Designing a minibinder against a deoR-type helix-turn-helix protein

The target is an HTH deoR-type domain-containing protein from the Patescibacteria group: MNKDFLIKLTNNLYQLTLLFPKKEPLRYKMRELADEILNDFYKDQNPEIFKNLEILDSFFEVVKNQSWVSQNEILSLQEEYSKLKEDLENSPQPNQTLEKVKIFDELKTTELKAENISQFSNSRHGKILNVLKEKGRAQVWEIKQIFPEVSKRTLRRDFEQMVNQGIIERMGERNDTFYQVKTG

The starting binder has 68 residues: SSPLDERILMAMGYYASRYMREFKEYMSLIGSGASERLIRFQERKLRRLMKSYMFLLREYLRRQAAKQ

The predicted pose of the binder on its target:
Amino acid sequence: MNKDFLIKLTNNLYQLTLLFPKKEPLRYKMRELADEILNDFYKDQNPEIFKNLEILDSFFEVVKNQSWVSQNEILSLQEEYSKLKEDLENSPQPNQTLEKVKIFDELKTTELKAENISQFSNSRHGKILNVLKEKGRAQVWEIKQIFPEVSKRTLRRDFEQMVNQGIIERMGERNDTFYQVKTG
Amino acid sequence: SSPLDERILMAMGYYASRYMREFKEYMSLIGSGASERLIRFQERKLRRLMKSYMFLLREYLRRQAAKQ
Repeated sequence: MNKDFLIKLTNNLYQLTLLFPKKEPLRYKMRELADEILNDFYKDQNPEIFKNLEILDSFFEVVKNQSWVSQNEILSLQEEYSKLKEDLENSPQPNQTLEKVKIFDELKTTELKAENISQFSNSRHGKILNVLKEKGRAQVWEIKQIFPEVSKRTLRRDFEQMVNQGIIERMGERNDTFYQVKTG
Repeated sequence: SSPLDERILMAMGYYASRYMREFKEYMSLIGSGASERLIRFQERKLRRLMKSYMFLLREYLRRQAAKQ
């Protein structure tokens, strides 16, 4: 496997992703993976190449189910990346050090609520309001799906504050609570 | 572009980025010989992240088709 093959492969991925919708995130994420694979190849970082190849393969499967690009073009490019993976598997390489993820530390970060109060942003309330104006009404879980970076508890607090400010109104009770822009 | 479309696209980007990070962790767990329970927990997480991405992608595409 040589540099010219991998540069051509990277260029082919860029050309294929030009056929994706311009704002679709995989257009840029797949290019990022291709760039990392090329860079890691120059640095002989084979364990990182393997990781990125597996991720890229998952994204190829997503794109195959879309009408943006012919399946034959996707399969051809995917096969070329598979040849790279095979060549790396047949090469003796030193293993990189692997780290375990601390699952409990990930869960504990949700306990930083006191610090998160200072992170309230009128910009976030404005974004929620704009979504409610377009959507009409929403429950917290519906807003959580499009604000996944914000905890459900924070979103509930945002809604409570916006209700207290008179910007939105709460309707229903318990499991049927929804929010909408206050008329008037 | 609408504010709702913009939020859907940003959420898709969030799930794609998190999927990439969690996938690398998954492969690290396999390479380190982590317990089967921990590996299966990570697999379920990856499956949920991709499911969320695909749900939003379908919603985004449905909304774009409706504008035509």

The binder lays two helices across a site that mixes the target's hydrophobic L26, L33, I55, F59, V62 and W68 with its charged E24, K29, E36 and K51. One end also reaches target residues around E134 and I146.

All structures and outcomes here are computed predictions about the interface, not measurements. Each variant is compared with the baseline, the best design so far. Substitutions are always in the binder, and target residues are identified as such.

Problem: Is it correct to say that L4V+R7N+L61Y, written L4->V + R7->N + L61->Y, outperforms the starting design?

Solution: Correct; it is predicted to bind better and becomes the baseline. In helix 1, V4 gives up leucine's contact with target E134, and N7 loses arginine's packing around target I146 and salt bridge to target E149. In helix 2, Y61 keeps the packing on target W68, adds target P21 and hydrogen-bonds to target E24. A ring with a hydroxyl plausibly suits this mixed patch, though the substitutions come together and the pose shifts.

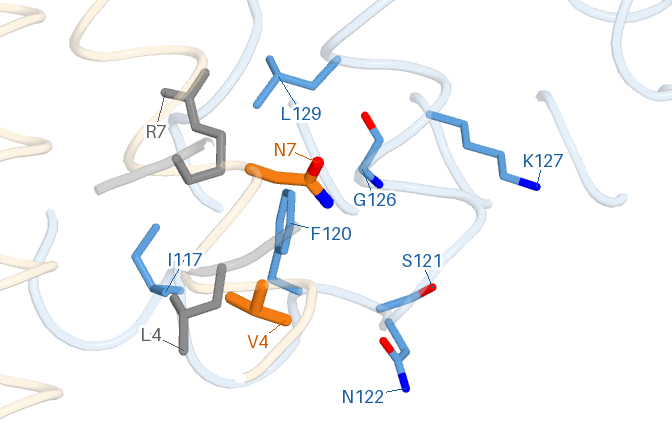
R7->N and L4->V with target F120, N122 and K127, showing old side chains in gray, new ones in orange and target residues in blue. Each close-up shows one of several predicted models, with close polar atoms joined by dashes; the text goes by what most predictions agree on, which may be fewer bonds.

Problem: Would M12->W + S17->F + R48->N hurt the binder's grip?

Solution: Yes, predicted binding falls sharply, and no reliable pose emerges. In baseline helix 1, M12 rests on target P25 and S17 hydrogen-bonds to target K29, while R48 in helix 2 has no steady partner. Phenylalanine cannot form that bond, and either new ring may crowd the interface.

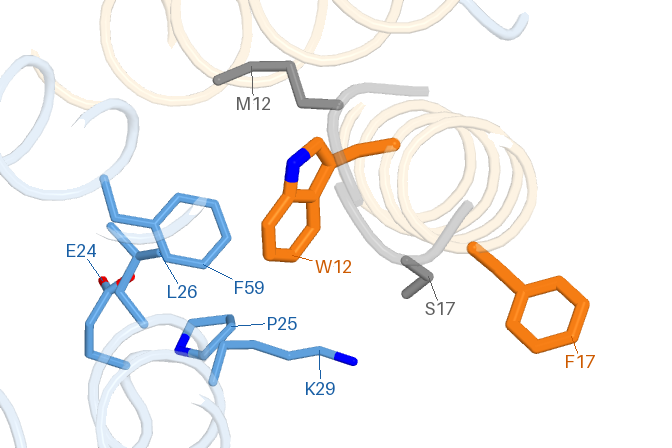
M12->W and S17->F with target P25, L26 and K29.

Problem: Does S52->Q undermine what the baseline does well?

Solution: No, it keeps pace in the prediction, and the baseline stays. Neither polar side chain makes lasting target contact from this helix 2 position.

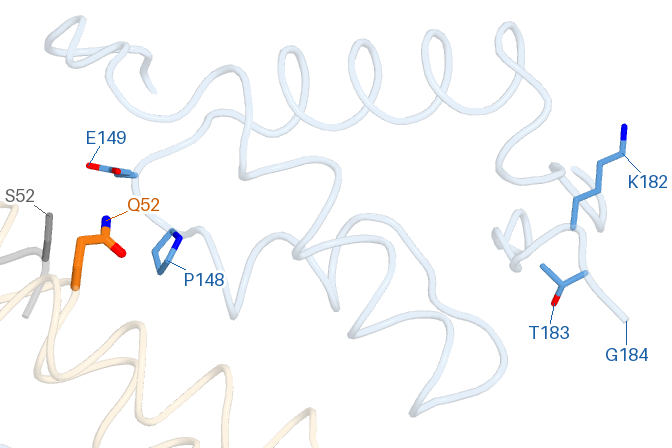
S52->Q with target P148 and E149.

Problem: Is F55->Y worth pursuing?

Solution: Not for binding, which is predicted to be about the same. In helix 2, F55 has no steady partner, whereas Y55 lies against target Q145. Binder A11, Y14 and Y15 also pick up target P148, but these additions bring no clear benefit and are not kept.

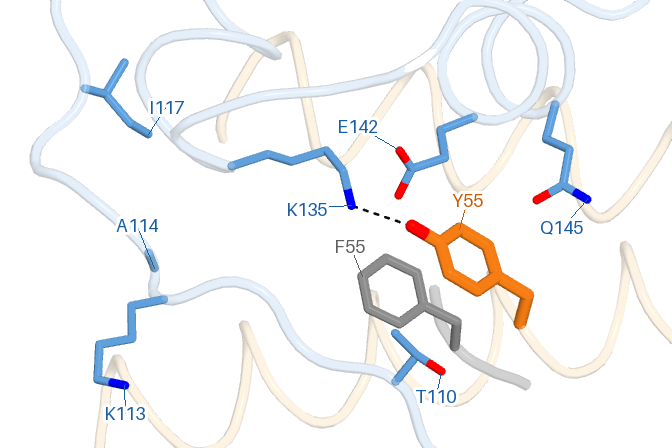
F55->Y with target E142 and Q145.

Problem: Should we expect Y19->R + M50->L + E59->V to leave binding intact, or change it?

Solution: Expect a large change for the worse, with no dependable pose. Y19 in helix 1 hydrogen-bonds to target S58 and packs on target F59. In helix 2, M50 touches target V62 and F104, while E59 has no steady contact. Putting a charge in place of the ring beside a hydrophobic patch may be costly, but that substitution is not isolated.

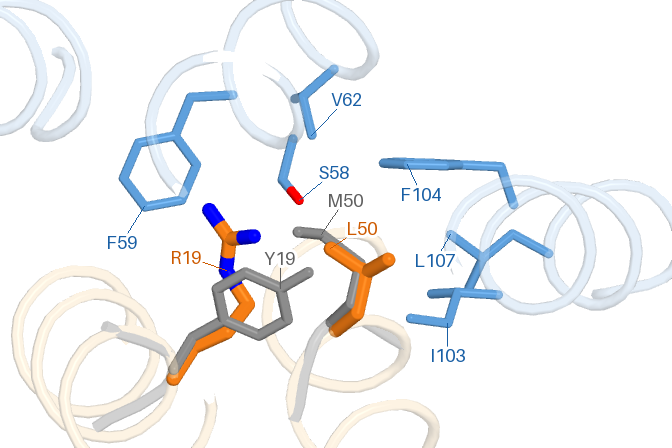
M50->L and Y19->R, overlaid on the baseline pose, with target S58, F59, V62 and F104.

Problem: How would R18->T + M50->F + R63->G change engagement with the target?

Solution: It weakens predicted engagement. Positions 18 and 63 lack steady contacts before and after. F50 keeps target V62 but trades target F104 for S58 and I103. The rigid ring may fit less well than methionine, or glycine may loosen helix 2.

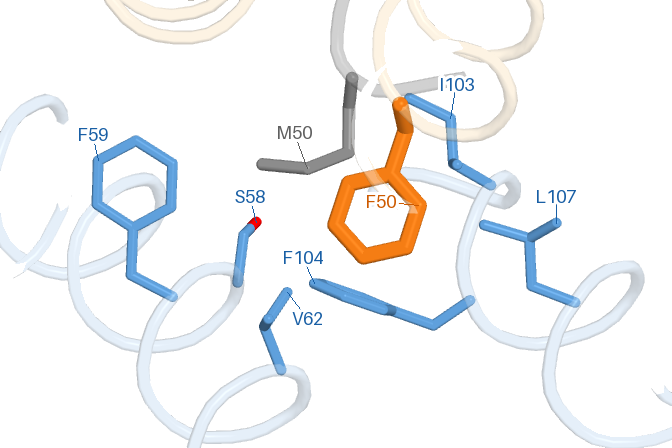
M50->F with target S58, V62, I103 and F104.

Problem: Is it correct to say that E43->Y + L46->M + L49->Q outperforms the baseline?

Solution: Incorrect; predicted performance is on par, so the baseline stands. These helix 2 substitutions remove a negative charge near target E99 and a faint contact between L46 and target I103. None of the new side chains finds a steady partner.

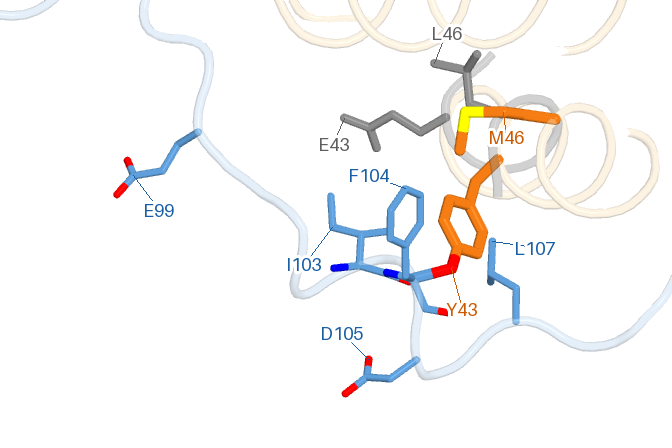
E43->Y and L46->M with target E99 and I103.

Problem: Would S17->R + M27->R + R63->F hurt the binder's grip?

Solution: Yes, modelled binding is far weaker, in a different pose. R17 exchanges serine's hydrogen bond to target K29 for a salt bridge to target E111. R27, in helix 1, loses methionine's packing on target F50, K51 and E54, while F63 gains target E134 and K135. The new contacts apparently cannot replace the original fit.

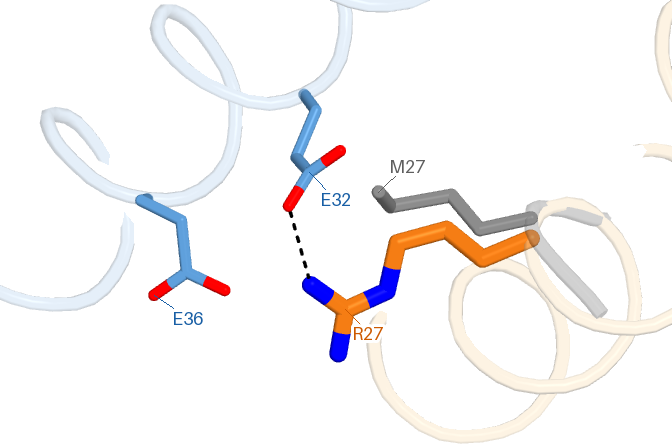
M27->R with target E32 and E36, the baseline overlaid on the new pose.

Problem: Does R62->M undermine what the baseline does well?

Solution: No, predicted binding holds level, and the substitution is not carried forward. Neither residue engages the target steadily from helix 2, and added packing by binder V4 and A11 makes no evident difference.

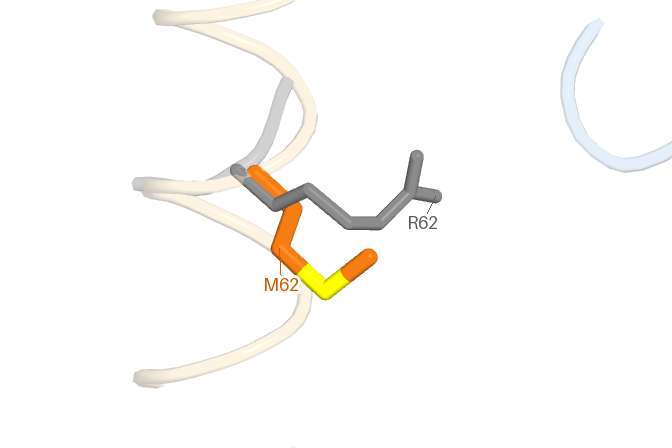
R62->M, the baseline overlaid on the new pose, with no target residue near enough to draw.

Problem: Is Y53->K + R58->K + E59->D worth pursuing?

Solution: No, it is predicted to bind far worse and has no trustworthy pose. In helix 2, Y53 hydrogen-bonds to target E24 and packs on target L26, whereas R58 only grazes target T110 and E59 has no steady partner. Lysine could pair with glutamate but lacks the ring, so losing Y53 is the likeliest cause.

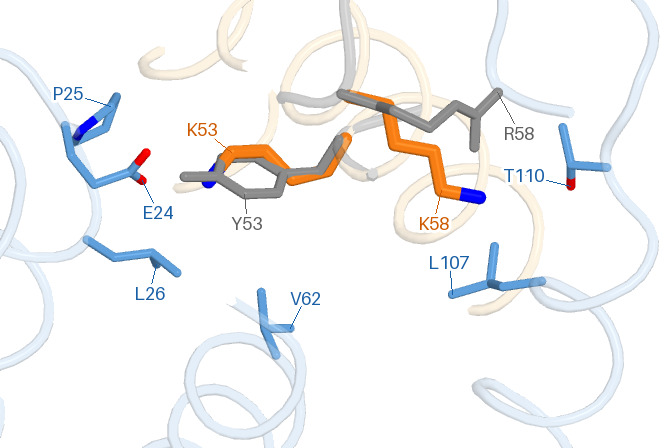
Y53->K and R58->K, overlaid on the baseline pose, with target E24, L26 and T110.

Problem: Should we expect A16->V + S17->F + M54->F to leave binding intact, or change it?

Solution: Expect much worse binding, with no convincing placement. A16 in helix 1 just brushes target K29 and F59, S17 bonds to that lysine, and M54 in helix 2 packs on target V62 and L107. All three grow, suggesting overcrowding. Every variant replacing S17 fares badly, though each carries other substitutions.

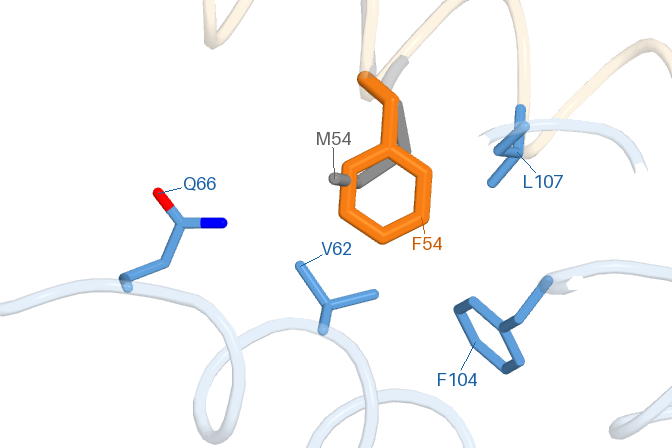
M54->F, overlaid on the baseline pose, with target V62, F104 and L107.

Problem: How would V4->L change engagement with the target?

Solution: It strengthens predicted engagement and becomes the baseline. The pose shifts, but neither residue touches the target steadily, so contacts do not explain the gain. Leucine favors helices more than valine does and may stabilize the start of helix 1.

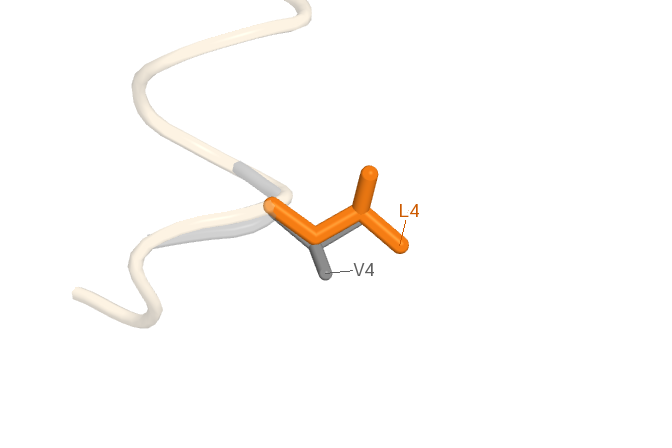
V4->L, the previous baseline overlaid on the new pose, with no target residue near enough to draw.

Problem: Is it correct to say that M27->I + R47->H + A65->V outperforms the baseline?

Solution: Incorrect; it underperforms by a wide margin in the prediction. I27 keeps target K51 but loses target E54. In helix 2, H47 trades glancing contacts around target I103 for packing on target L107, and V65 loses alanine's contact with target E115. Branched isoleucine and valine may fit these helical positions poorly.

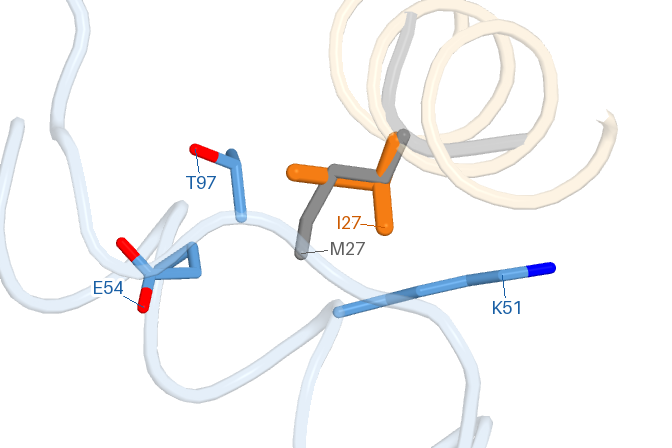
M27->I with target K51 and E54, the baseline overlaid on the new pose.

Problem: Would E22->N + Y61->L + R62->T hurt the binder's grip?

Solution: Yes, predicted binding drops greatly. Position 22 in helix 1 has no steady contact either way, and T62 loses only a light touch on target E115. Y61 packs on target P21, W68, A114 and I117 and bonds to target E24; L61 retains only W68. This supports the value of tyrosine here without isolating it.

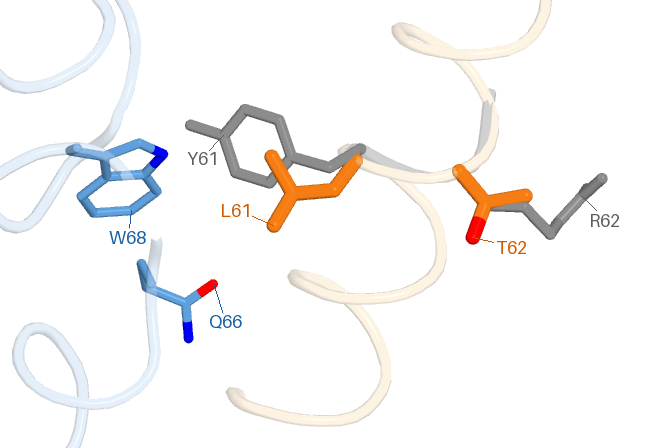
Y61->L and R62->T with target Q66 and W68, the baseline overlaid on the new pose.

Problem: Does R63->N undermine what the baseline does well?

Solution: Yes, predicted binding worsens, even though binder S2 and L4 regain target E134. Neither residue at position 63 has a steady partner, so the contacts leave this unexplained. Arginine may support helix 2 better, consistent with the poorer variants carrying glycine or phenylalanine here.

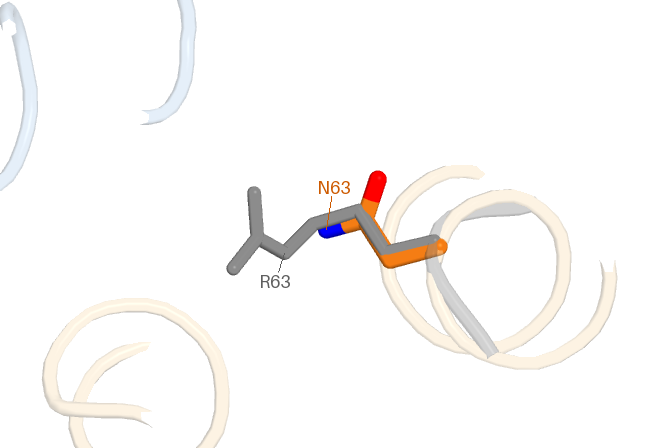
R63->N, the baseline overlaid on the new pose, with no target residue near enough to draw.

Problem: Is M20->R worth pursuing?

Solution: No, predicted binding is far worse, and no credible pose remains. M20 in helix 1 nestles among target K29, L33, I55 and F59. This substitution acts alone, and probably forces a positive charge into a hydrophobic pocket beside a lysine.

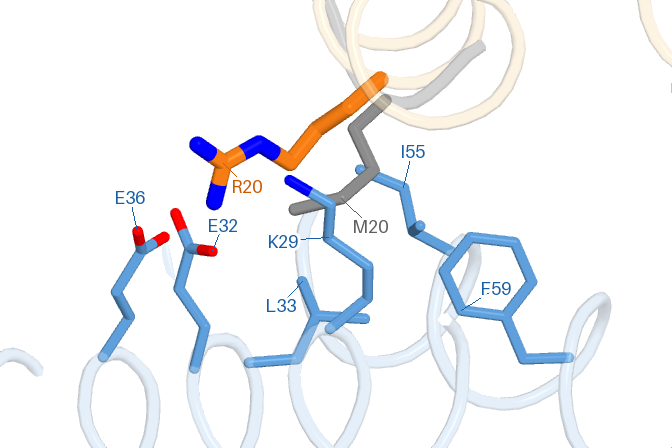
M20->R, overlaid on the baseline pose, with target K29, L33, I55 and F59.

The best design, predicted to bind better than the start through a confidently modelled interface, carries R7->N + L61->Y, with L4 restored: SSPLDENILMAMGYYASRYMREFKEYMSLIGSGASERLIRFQERKLRRLMKSYMFLLREYYRRQAAKQ

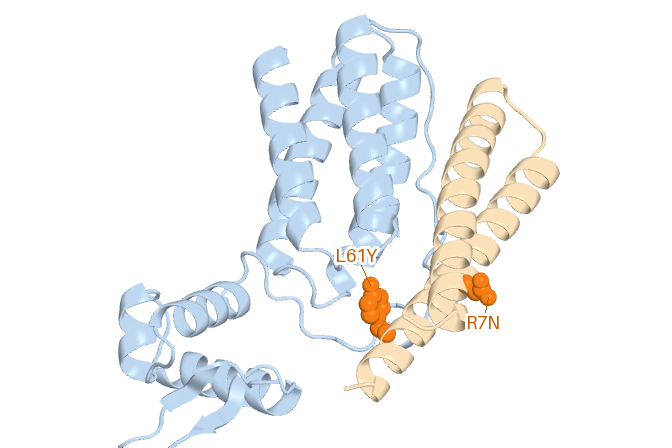
The final complex, with the target pale blue, the binder pale orange and side chains differing from the start as orange spheres.

What does this target want? In binder helix 1, the predictions most clearly favor uncharged, hydrophobic M20 against target L33, I55 and F59. Evidence from combined substitutions also favors small, polar S17 at target K29, aromatic Y19 at target S58 and F59, and flexible M27 along target K51 and E54. Binder F23 and K24, never varied, add packing on target I55 and a salt bridge to target E36.

In helix 2, the predictions favor methionines at 50 and 54 over target V62, and tyrosines at 53 and 61 that combine packing with hydrogen bonds to target E24, though none is tested alone. They also favor keeping L4 and R63, despite their lack of steady contacts. They disfavor burying charge, crowding the central interface with larger side chains, and chasing extra contacts around target E134 and P148.